Client: The target is the hydrogenase maturation factor HybF from Dehalobacter sp. DCM.

Target sequence: MHELAVTKRILKLALDHTEQHGGHRVIAIHLAIGEMRNLEEDWTQRYFDHISKGTKAEGASIHVRKIPVLFECRKCGEHFTANLQEDKKILCTRCDSFEYDLVNGRELIVEQLEVK

Starting nanobody, numbered sequentially: EVQLQASGGGLVQPGGSLRLSCAASGIAINRVYMSWYRQAPGKQREVVATITLDGRIKYQDSVEGRFTISRDMAKNTVYLQMNSLKPEDTAVYFCNALAIGDVDFAYWGQGTQVTVSS

Structure prediction before any mutation:
């Protein structure tokens, strides 16, 4: 359900940009997606193929670059990662502080659009 | 049509300075996040400096104190003043505009080469 809503927004952006650029066909859509978004390339492509029929974006390929989860320690400034599914406790790898911010991992960006 | 035209790259000696310019058209620079990215050979593209739509500024740690991002609203242009340049600053520099929405959309300019060598 939520993947379809996101995919509809991607389609609208692709079509609007193609119109503004004077293009007549979308070839590829390059997405940068944070790991926390839990969006898969294959499922996104399947939804996109369905909703893009009859549009200038029909047949366009979806390419996903995943952006890893990254934290920044509030105490020492260290940037660190963690496996959110396996780690029982997430602590700064440098100073063991439990005070940190998420700095990467929530992105959803149309990073590049190929049109002709 | 949105266009970002970056210029001002060149060859300089270590310790030298360059000023990059990114002239934007089709988009107002105060309505998007404007950034400079760079890509060294064999490396991934990385953000160097960002100025938000309300004028807040963030720098990559390695350039803070040496590089200054600014904007000229009358010319719809963003600048990167690069001082105390080092060989590790050698890269192609790109201007980027990020339009924020339910799904963000990135606009890219062509790159301008910066080379720092003795």
């Amino acid at each position: 359900m939520h993947e379809l809503a996101v995919t509809k927004r991607i389609l609208k952006l692709a079509l609007d940009h193609t119109e503004q650029h004077g293009g007549h066909r979308v070839i590829a859509i390059h997405l940068a997606i944070g790991e926390m978004r839990n969006l898969e390339e294959d499922w996104t492509q399947r939804y996109f193929d369905h909703i893009s029929k009859g549009t200038k974006a029909e047949g366009a390929s979806i390419h996903v670059r995943k952006i890893p989860v990254l934290f920044e320690c509030r105490k020492c400034g260290e940037h660190f990662t963690a496996n959110l599914q396996e780690d029982k406790k997430i602590l700064c790898t440098r100073c063991d502080s439990f005070e940190y911010d998420l700095v990467n991992g929530r992105e959803l960006i149309v990073e590049q659009l190929e049109v002709k | 049509e949105v266009q970002l035209q970056a210029s001002g790259g060149g060859l300089v000696q270590p310790g030298g300075s360059l000023r990059l310019s990114c002239a934007a058209s089709g988009i107002a620079i105060n309505r998007v996040y404007m950034s400079w990215y760079r890509q060294a050979p064999g490396k991934q593209r990385e953000v160097v400096a960002t100025i938000t739509l309300d004028g807040r500024i963030k720098y990559q740690d390695s350039v803070e104190g040496r590089f200054t991002i600014s904007r000229d609203m009358a010319k719809n242009t963003v600048y990167l003043q690069m001082n105390s340049l080092k060989p590790e600053d050698t890269a192609v520099y790109f201007c980027n505009a990020l339009a924020i929405g339910d799904v963000d959309f990135a606009y890219w300019g062509q790159g301008t080469q910066v080379t720092v060598s003795s």

Consultant: The structures are computed rather than measured, so every effect on binding is a prediction.

Client: In the binder's CDR3 loop, F105 rests against target L13, H17 and V110, while Y107 grazes H17. Would you expect F105M with Y107N to help engagement?

Consultant: No, it should hinder engagement severely, and no reliable pose emerges. Losing two aromatic rings probably removes useful packing, though their effects can't be separated.

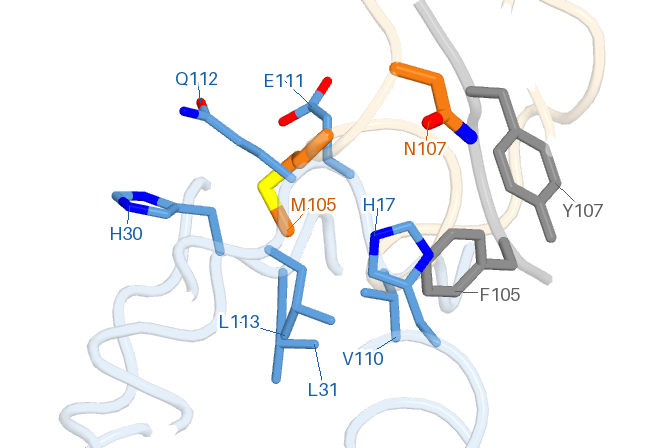
F105M and Y107N overlaid on the earlier pose near target H17, V110 and L113, with old side chains gray, new ones orange and target residues blue. These views use one predicted model apiece and draw its polar contacts as dashes; the text counts only contacts that most of the models share.

Client: Binder D102 forms a salt bridge with target R9. D104 makes backbone hydrogen bonds to target L108 and V110 and touches I109; A106 bonds likewise to V110 and touches E111. How do D102L, D104L and A106Y alter the interaction?

Consultant: The predicted interaction is greatly diminished, with placement uncertain. The salt bridge is ruled out, and bulkier side chains may obstruct the backbone pairing with the target's strand.

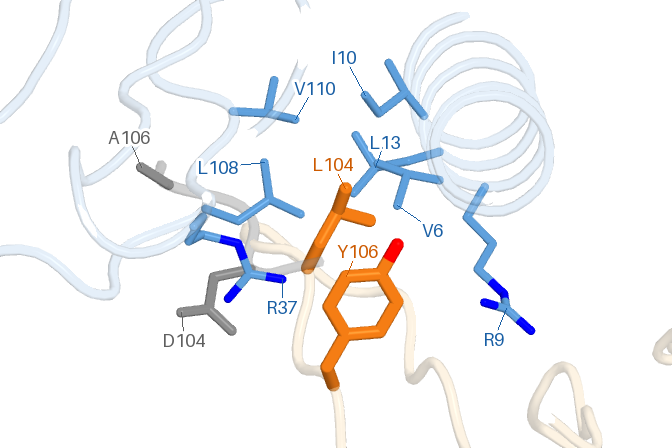
D104L and A106Y near target R9, L108 and V110.

Client: Give a verdict on D104Y with A106L, at those same strand-pairing positions: tighter, looser or the same?

Consultant: Far looser, in prediction, with no settled pose. Binder D102 is intact here, so enlarging these two residues seems disruptive enough.

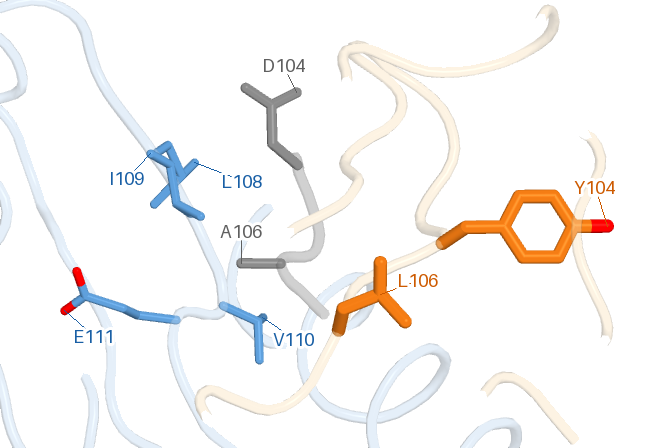
D104Y and A106L overlaid on the earlier pose beside target L108 to E111.

Client: Binder L98 just brushes target I109, and F105 covers L13, H17 and V110. Is L98W with F105D an upgrade?

Consultant: No, it's a large predicted downgrade, without a dependable pose. Burying aspartate against leucine and valine is probably costly, though the tryptophan may contribute.

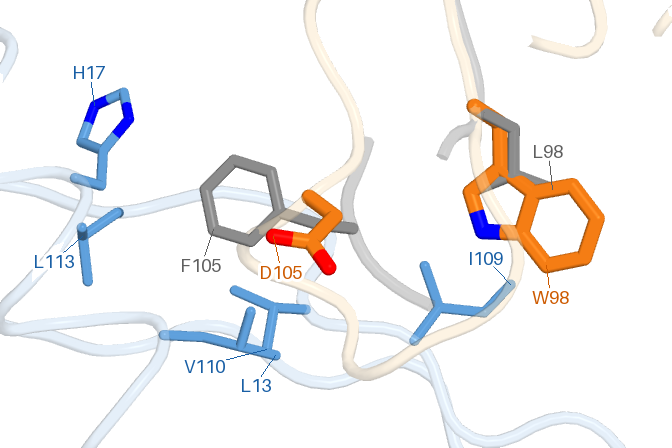
F105D and L98W overlaid on the earlier pose near target L13, I109 and V110.

Client: Binder V103 nestles among target R9, I10, L13 and L108, while L98 skims I109 and Y107 skims H17. Should L98F, V103Q and Y107F help?

Consultant: No, they should hurt badly, and the binder's position becomes unclear. I suspect the glutamine, which brings a longer, polar side chain to a mostly greasy site.

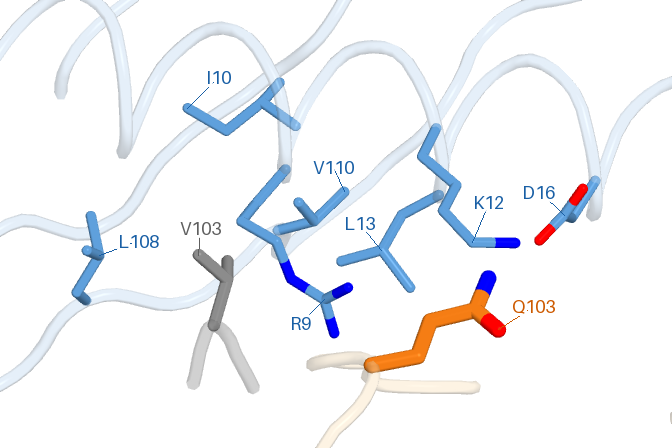
V103Q overlaid on the earlier pose among target R9, I10, L13 and L108.

Client: Binder N30 in CDR1 and D54 in CDR2 have no lasting contact with the target. What do N30S and D54K do to the interaction?

Consultant: The predicted interaction is enhanced, making this the best design so far. Neither new residue steadily touches the target, so the contacts don't explain the gain.

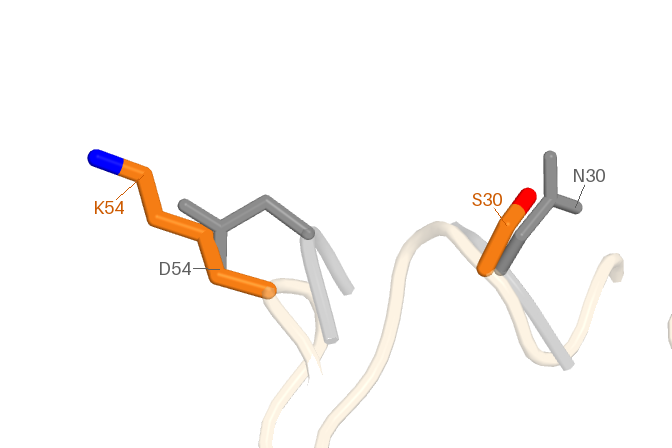
N30S and D54K, with no target residue near enough to draw.

Client: Building on that, take F105I with A106S. The binder's phenylalanine meets target L13, H17 and V110, and its alanine meets V110 and E111. Tighter, looser or the same?

Consultant: Much looser is the prediction, with no trustworthy pose. Isoleucine is hydrophobic but may not cover the surface a flat ring does; serine could share the blame.

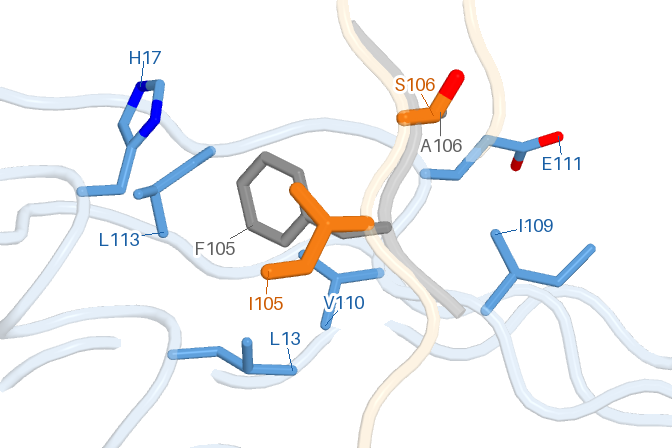
F105I and A106S overlaid on the earlier pose near target L13, H17, V110 and E111.

Client: Binder V103 sits between the target's helix and strand, D104 pairs with that strand, and Y107 now leans on target H17. Do V103I, D104T and Y107R make an upgrade?

Consultant: No, a steep predicted downgrade, and the pose is unresolved. Even one extra carbon might crowd position 103, but either other swap could be responsible.

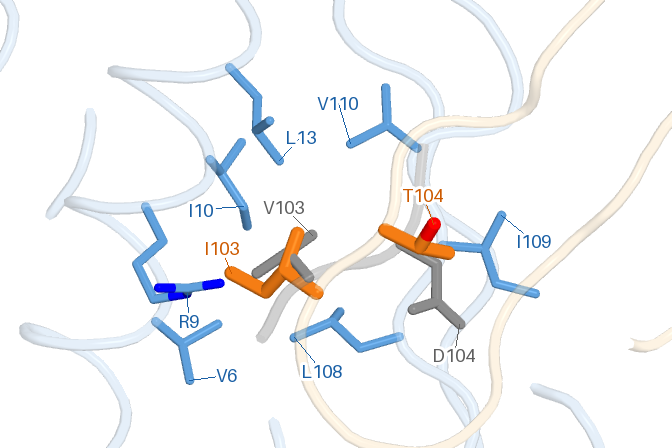
V103I and D104T near target I10, L13, L108 and I109.

Client: Would you expect V103T with D104Q to help, replacing the valine against target I10 and L13 and the aspartate beside I109?

Consultant: No, engagement should suffer greatly, with no convincing placement. Threonine mimics valine's shape but puts a hydroxyl in hydrophobic surroundings, a plausible cost that can't be separated from the glutamine's.

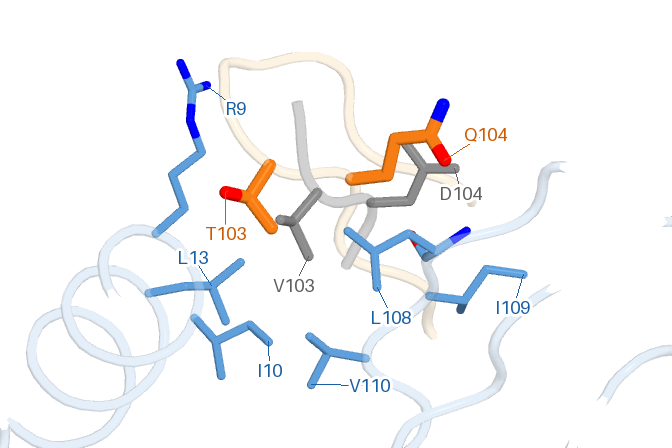
V103T and D104Q near target I10, L13 and I109.

Client: Binder L53 in CDR2 makes no steady contact, D102 now lies against target M1, and D104 still pairs with L108 and V110. How do L53F, D102F and D104S change the interaction?

Consultant: It is predicted to be enhanced, and this becomes the best design so far. Binder F102 lies on target A5, V6 and R9, while S104 keeps the backbone bonds and the I109 contact. F53 makes no steady contact, and Y107 eases off target H17. The ring's packing on the helix is a likely reason, though no variant isolates it.

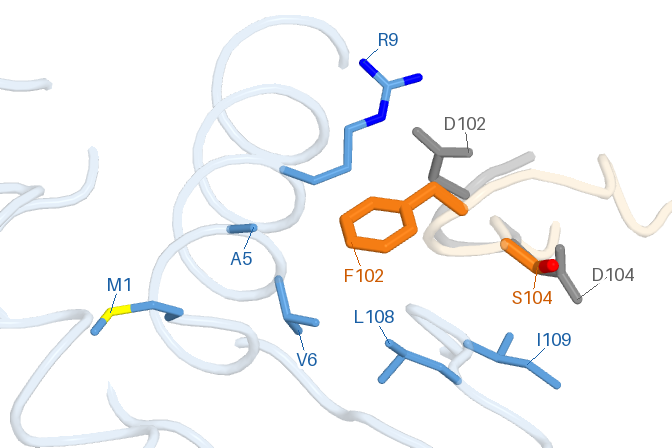
D104S and D102F near target A5, V6, R9 and I109.

Client: In that design, binder F102 covers target A5, V6 and R9, F105 reaches L113 as well as L13, H17 and V110, and A106 adjoins V110 and E111. Your verdict on F102I, F105Y and A106V?

Consultant: Predicted to be far looser, with no clear pose. Removing one ring and adding a hydroxyl to the other may spoil both packing sites.

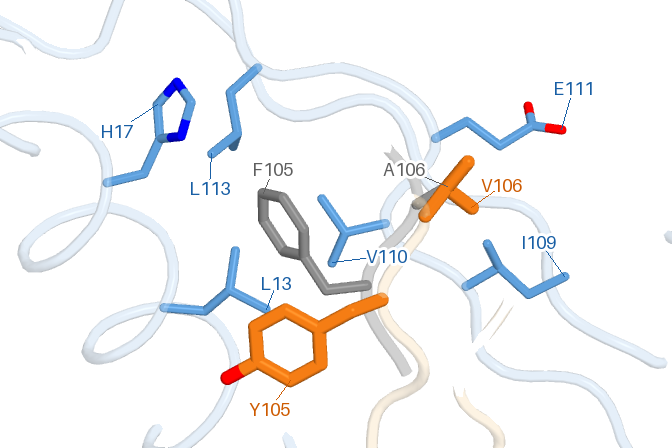
F105Y and A106V near target L13, H17, V110 and E111.

Client: Binder V103 and F105 both touch target L13 and nearby hydrophobic residues. Is V103D with F105N an upgrade?

Consultant: No, it's a major predicted downgrade, lacking a credible pose. Charged and polar groups would probably shed water there with little in return.

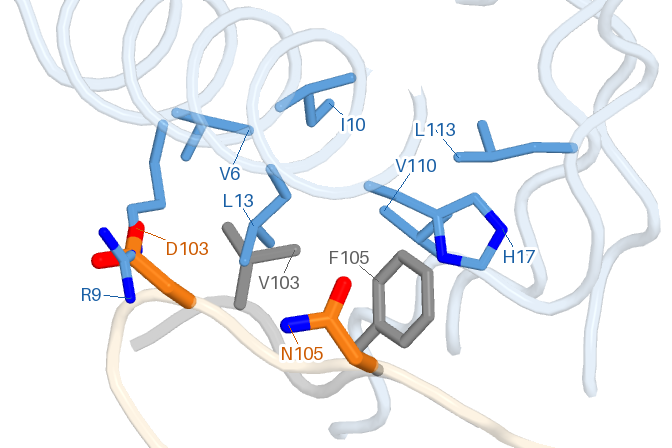
V103D and F105N overlaid on the earlier pose near target I10, L13 and V110.

Client: Should F102Y with F105W help, changing the binder's rings on target A5, V6 and R9 and on L13, H17, V110 and L113?

Consultant: No, they should hinder engagement sharply, and the placement is unreliable. Both remain aromatic, so size or added polarity may matter.

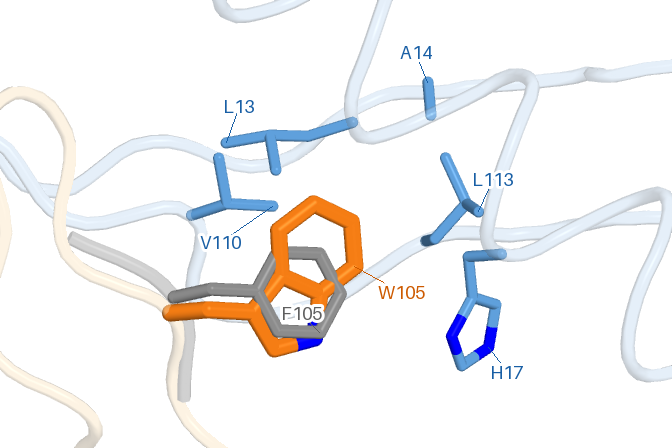
F105W near target L13, H17, V110 and L113.

Client: How does F102Y, at that same helix patch, affect the interaction when paired with Y107I, where the binder's tyrosine grazes target H17?

Consultant: The predicted interaction is diminished. Binder Y102 keeps target V6 and R9 but loses A5, and I107 has no steady contact. The hydroxyl may shift the ring, though losing Y107 could also count.

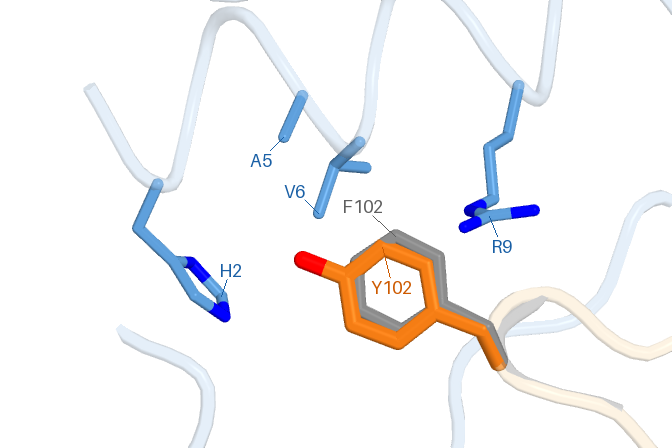
F102Y near target A5, V6 and R9.

Client: Binder L98 now rests on target I109, F105 spans L13, H17, V110 and L113, and A106 borders V110 and E111. With L98Y, F105W and A106V, is binding tighter, looser or the same?

Consultant: Looser, as modelled. Binder W105 loses target L13, Y98 adds E107, and V106 adds I109 while keeping its backbone bond. Binder Y33 and T52 gain contacts with the target's V103, and binder R56 forms a salt bridge with target E72. However, binder S104 leaves target I109, and W108 loses its hydrogen bond to the E111 backbone. The bulkier residues may tilt the binder, trading central contacts for peripheral ones.

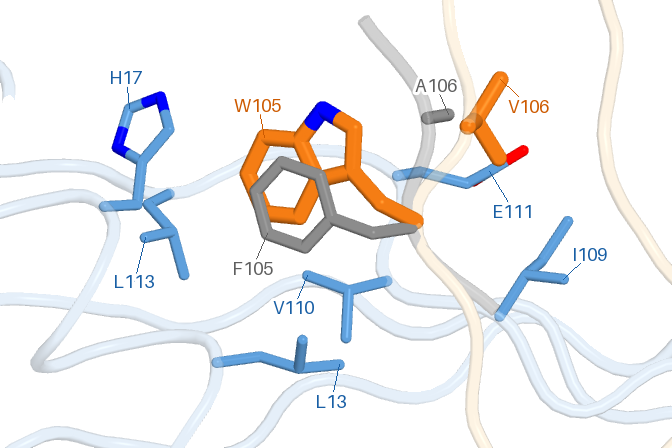
F105W and A106V near target L13, H17, I109 and V110.

Client: In the best design so far, neither binder Y33 in CDR1 nor A99 in CDR3 steadily touches the target. Is Y33D with A99R an upgrade?

Consultant: Yes, it's a predicted upgrade, and both swaps carry forward. Neither gains a steady target contact, so any explanation, such as a better-supported loop, is conjecture.

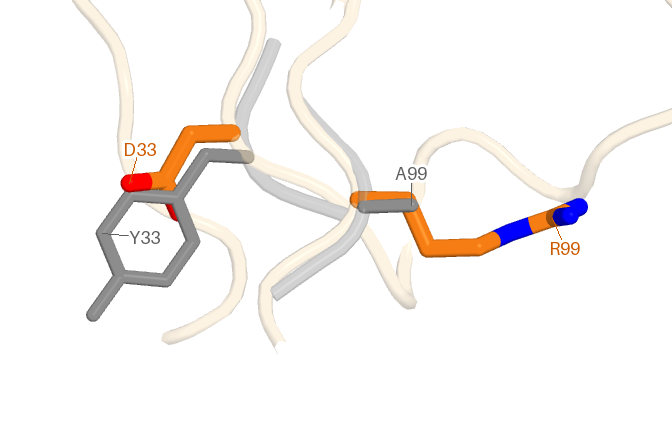
Y33D and A99R, with no target residue within drawing range.

Client: Would you expect F105V with A106W to help, given the binder's ring on target L13, H17, V110 and L113 and its alanine by V110 and E111?

Consultant: No, engagement should fall drastically, with no firm pose. Valine probably underfills the ring's site, while tryptophan may crowd the strand pairing.

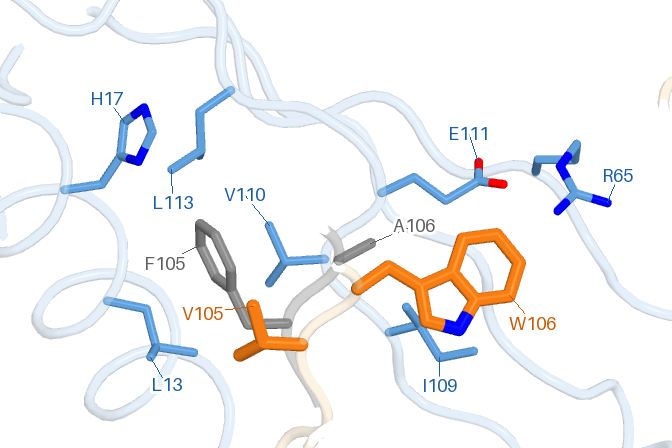
A106W and F105V near target L13, H17, V110 and E111.

Client: Which design comes out best overall?

Consultant: The one carrying N30S, Y33D, L53F, D54K, A99R, D102F and D104S. It is predicted to bind far better than the start, with moderate confidence in the interface.

Its sequence: EVQLQASGGGLVQPGGSLRLSCAASGIAISRVDMSWYRQAPGKQREVVATITFKGRIKYQDSVEGRFTISRDMAKNTVYLQMNSLKPEDTAVYFCNALRIGFVSFAYWGQGTQVTVSS

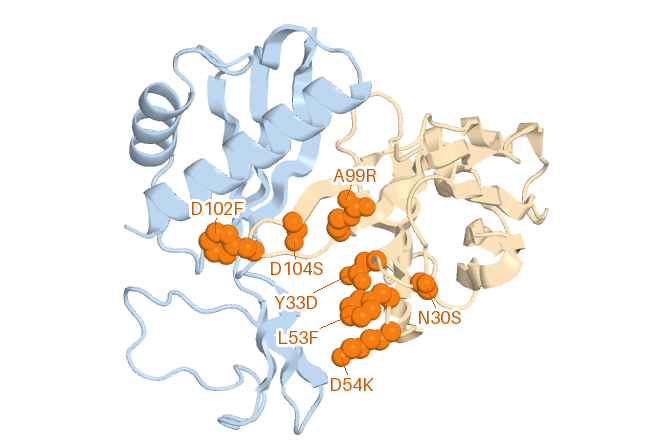
The whole final complex, with the target pale blue, the binder pale orange and side chains differing from the start as orange spheres.

Client: What does this target want from a binder?

Consultant: The predictions favor a CDR3 that pairs with the target's strand while laying hydrophobic side chains against the neighboring helix. Binder S104 and A106 make backbone bonds to target L108 and V110, and small residues seem to suit both positions. Framework W108 adds a bond to the backbone of target E111, with binder L98 touching target I109 and binder E1 touching target H21.

For packing, they favor phenylalanine at binder 102 over target A5, V6 and R9, valine at 103 among R9, I10, L13 and L108, and phenylalanine at 105 against L13, H17, V110 and L113. The starting salt bridge appears dispensable.

They argue against polar or charged residues at binder 103 and 105, bulk at 104 and 106, and even close substitutes for either phenylalanine. Every variant combines swaps, so these preferences are inferences, and some predicted gains come from residues with no steady target contact.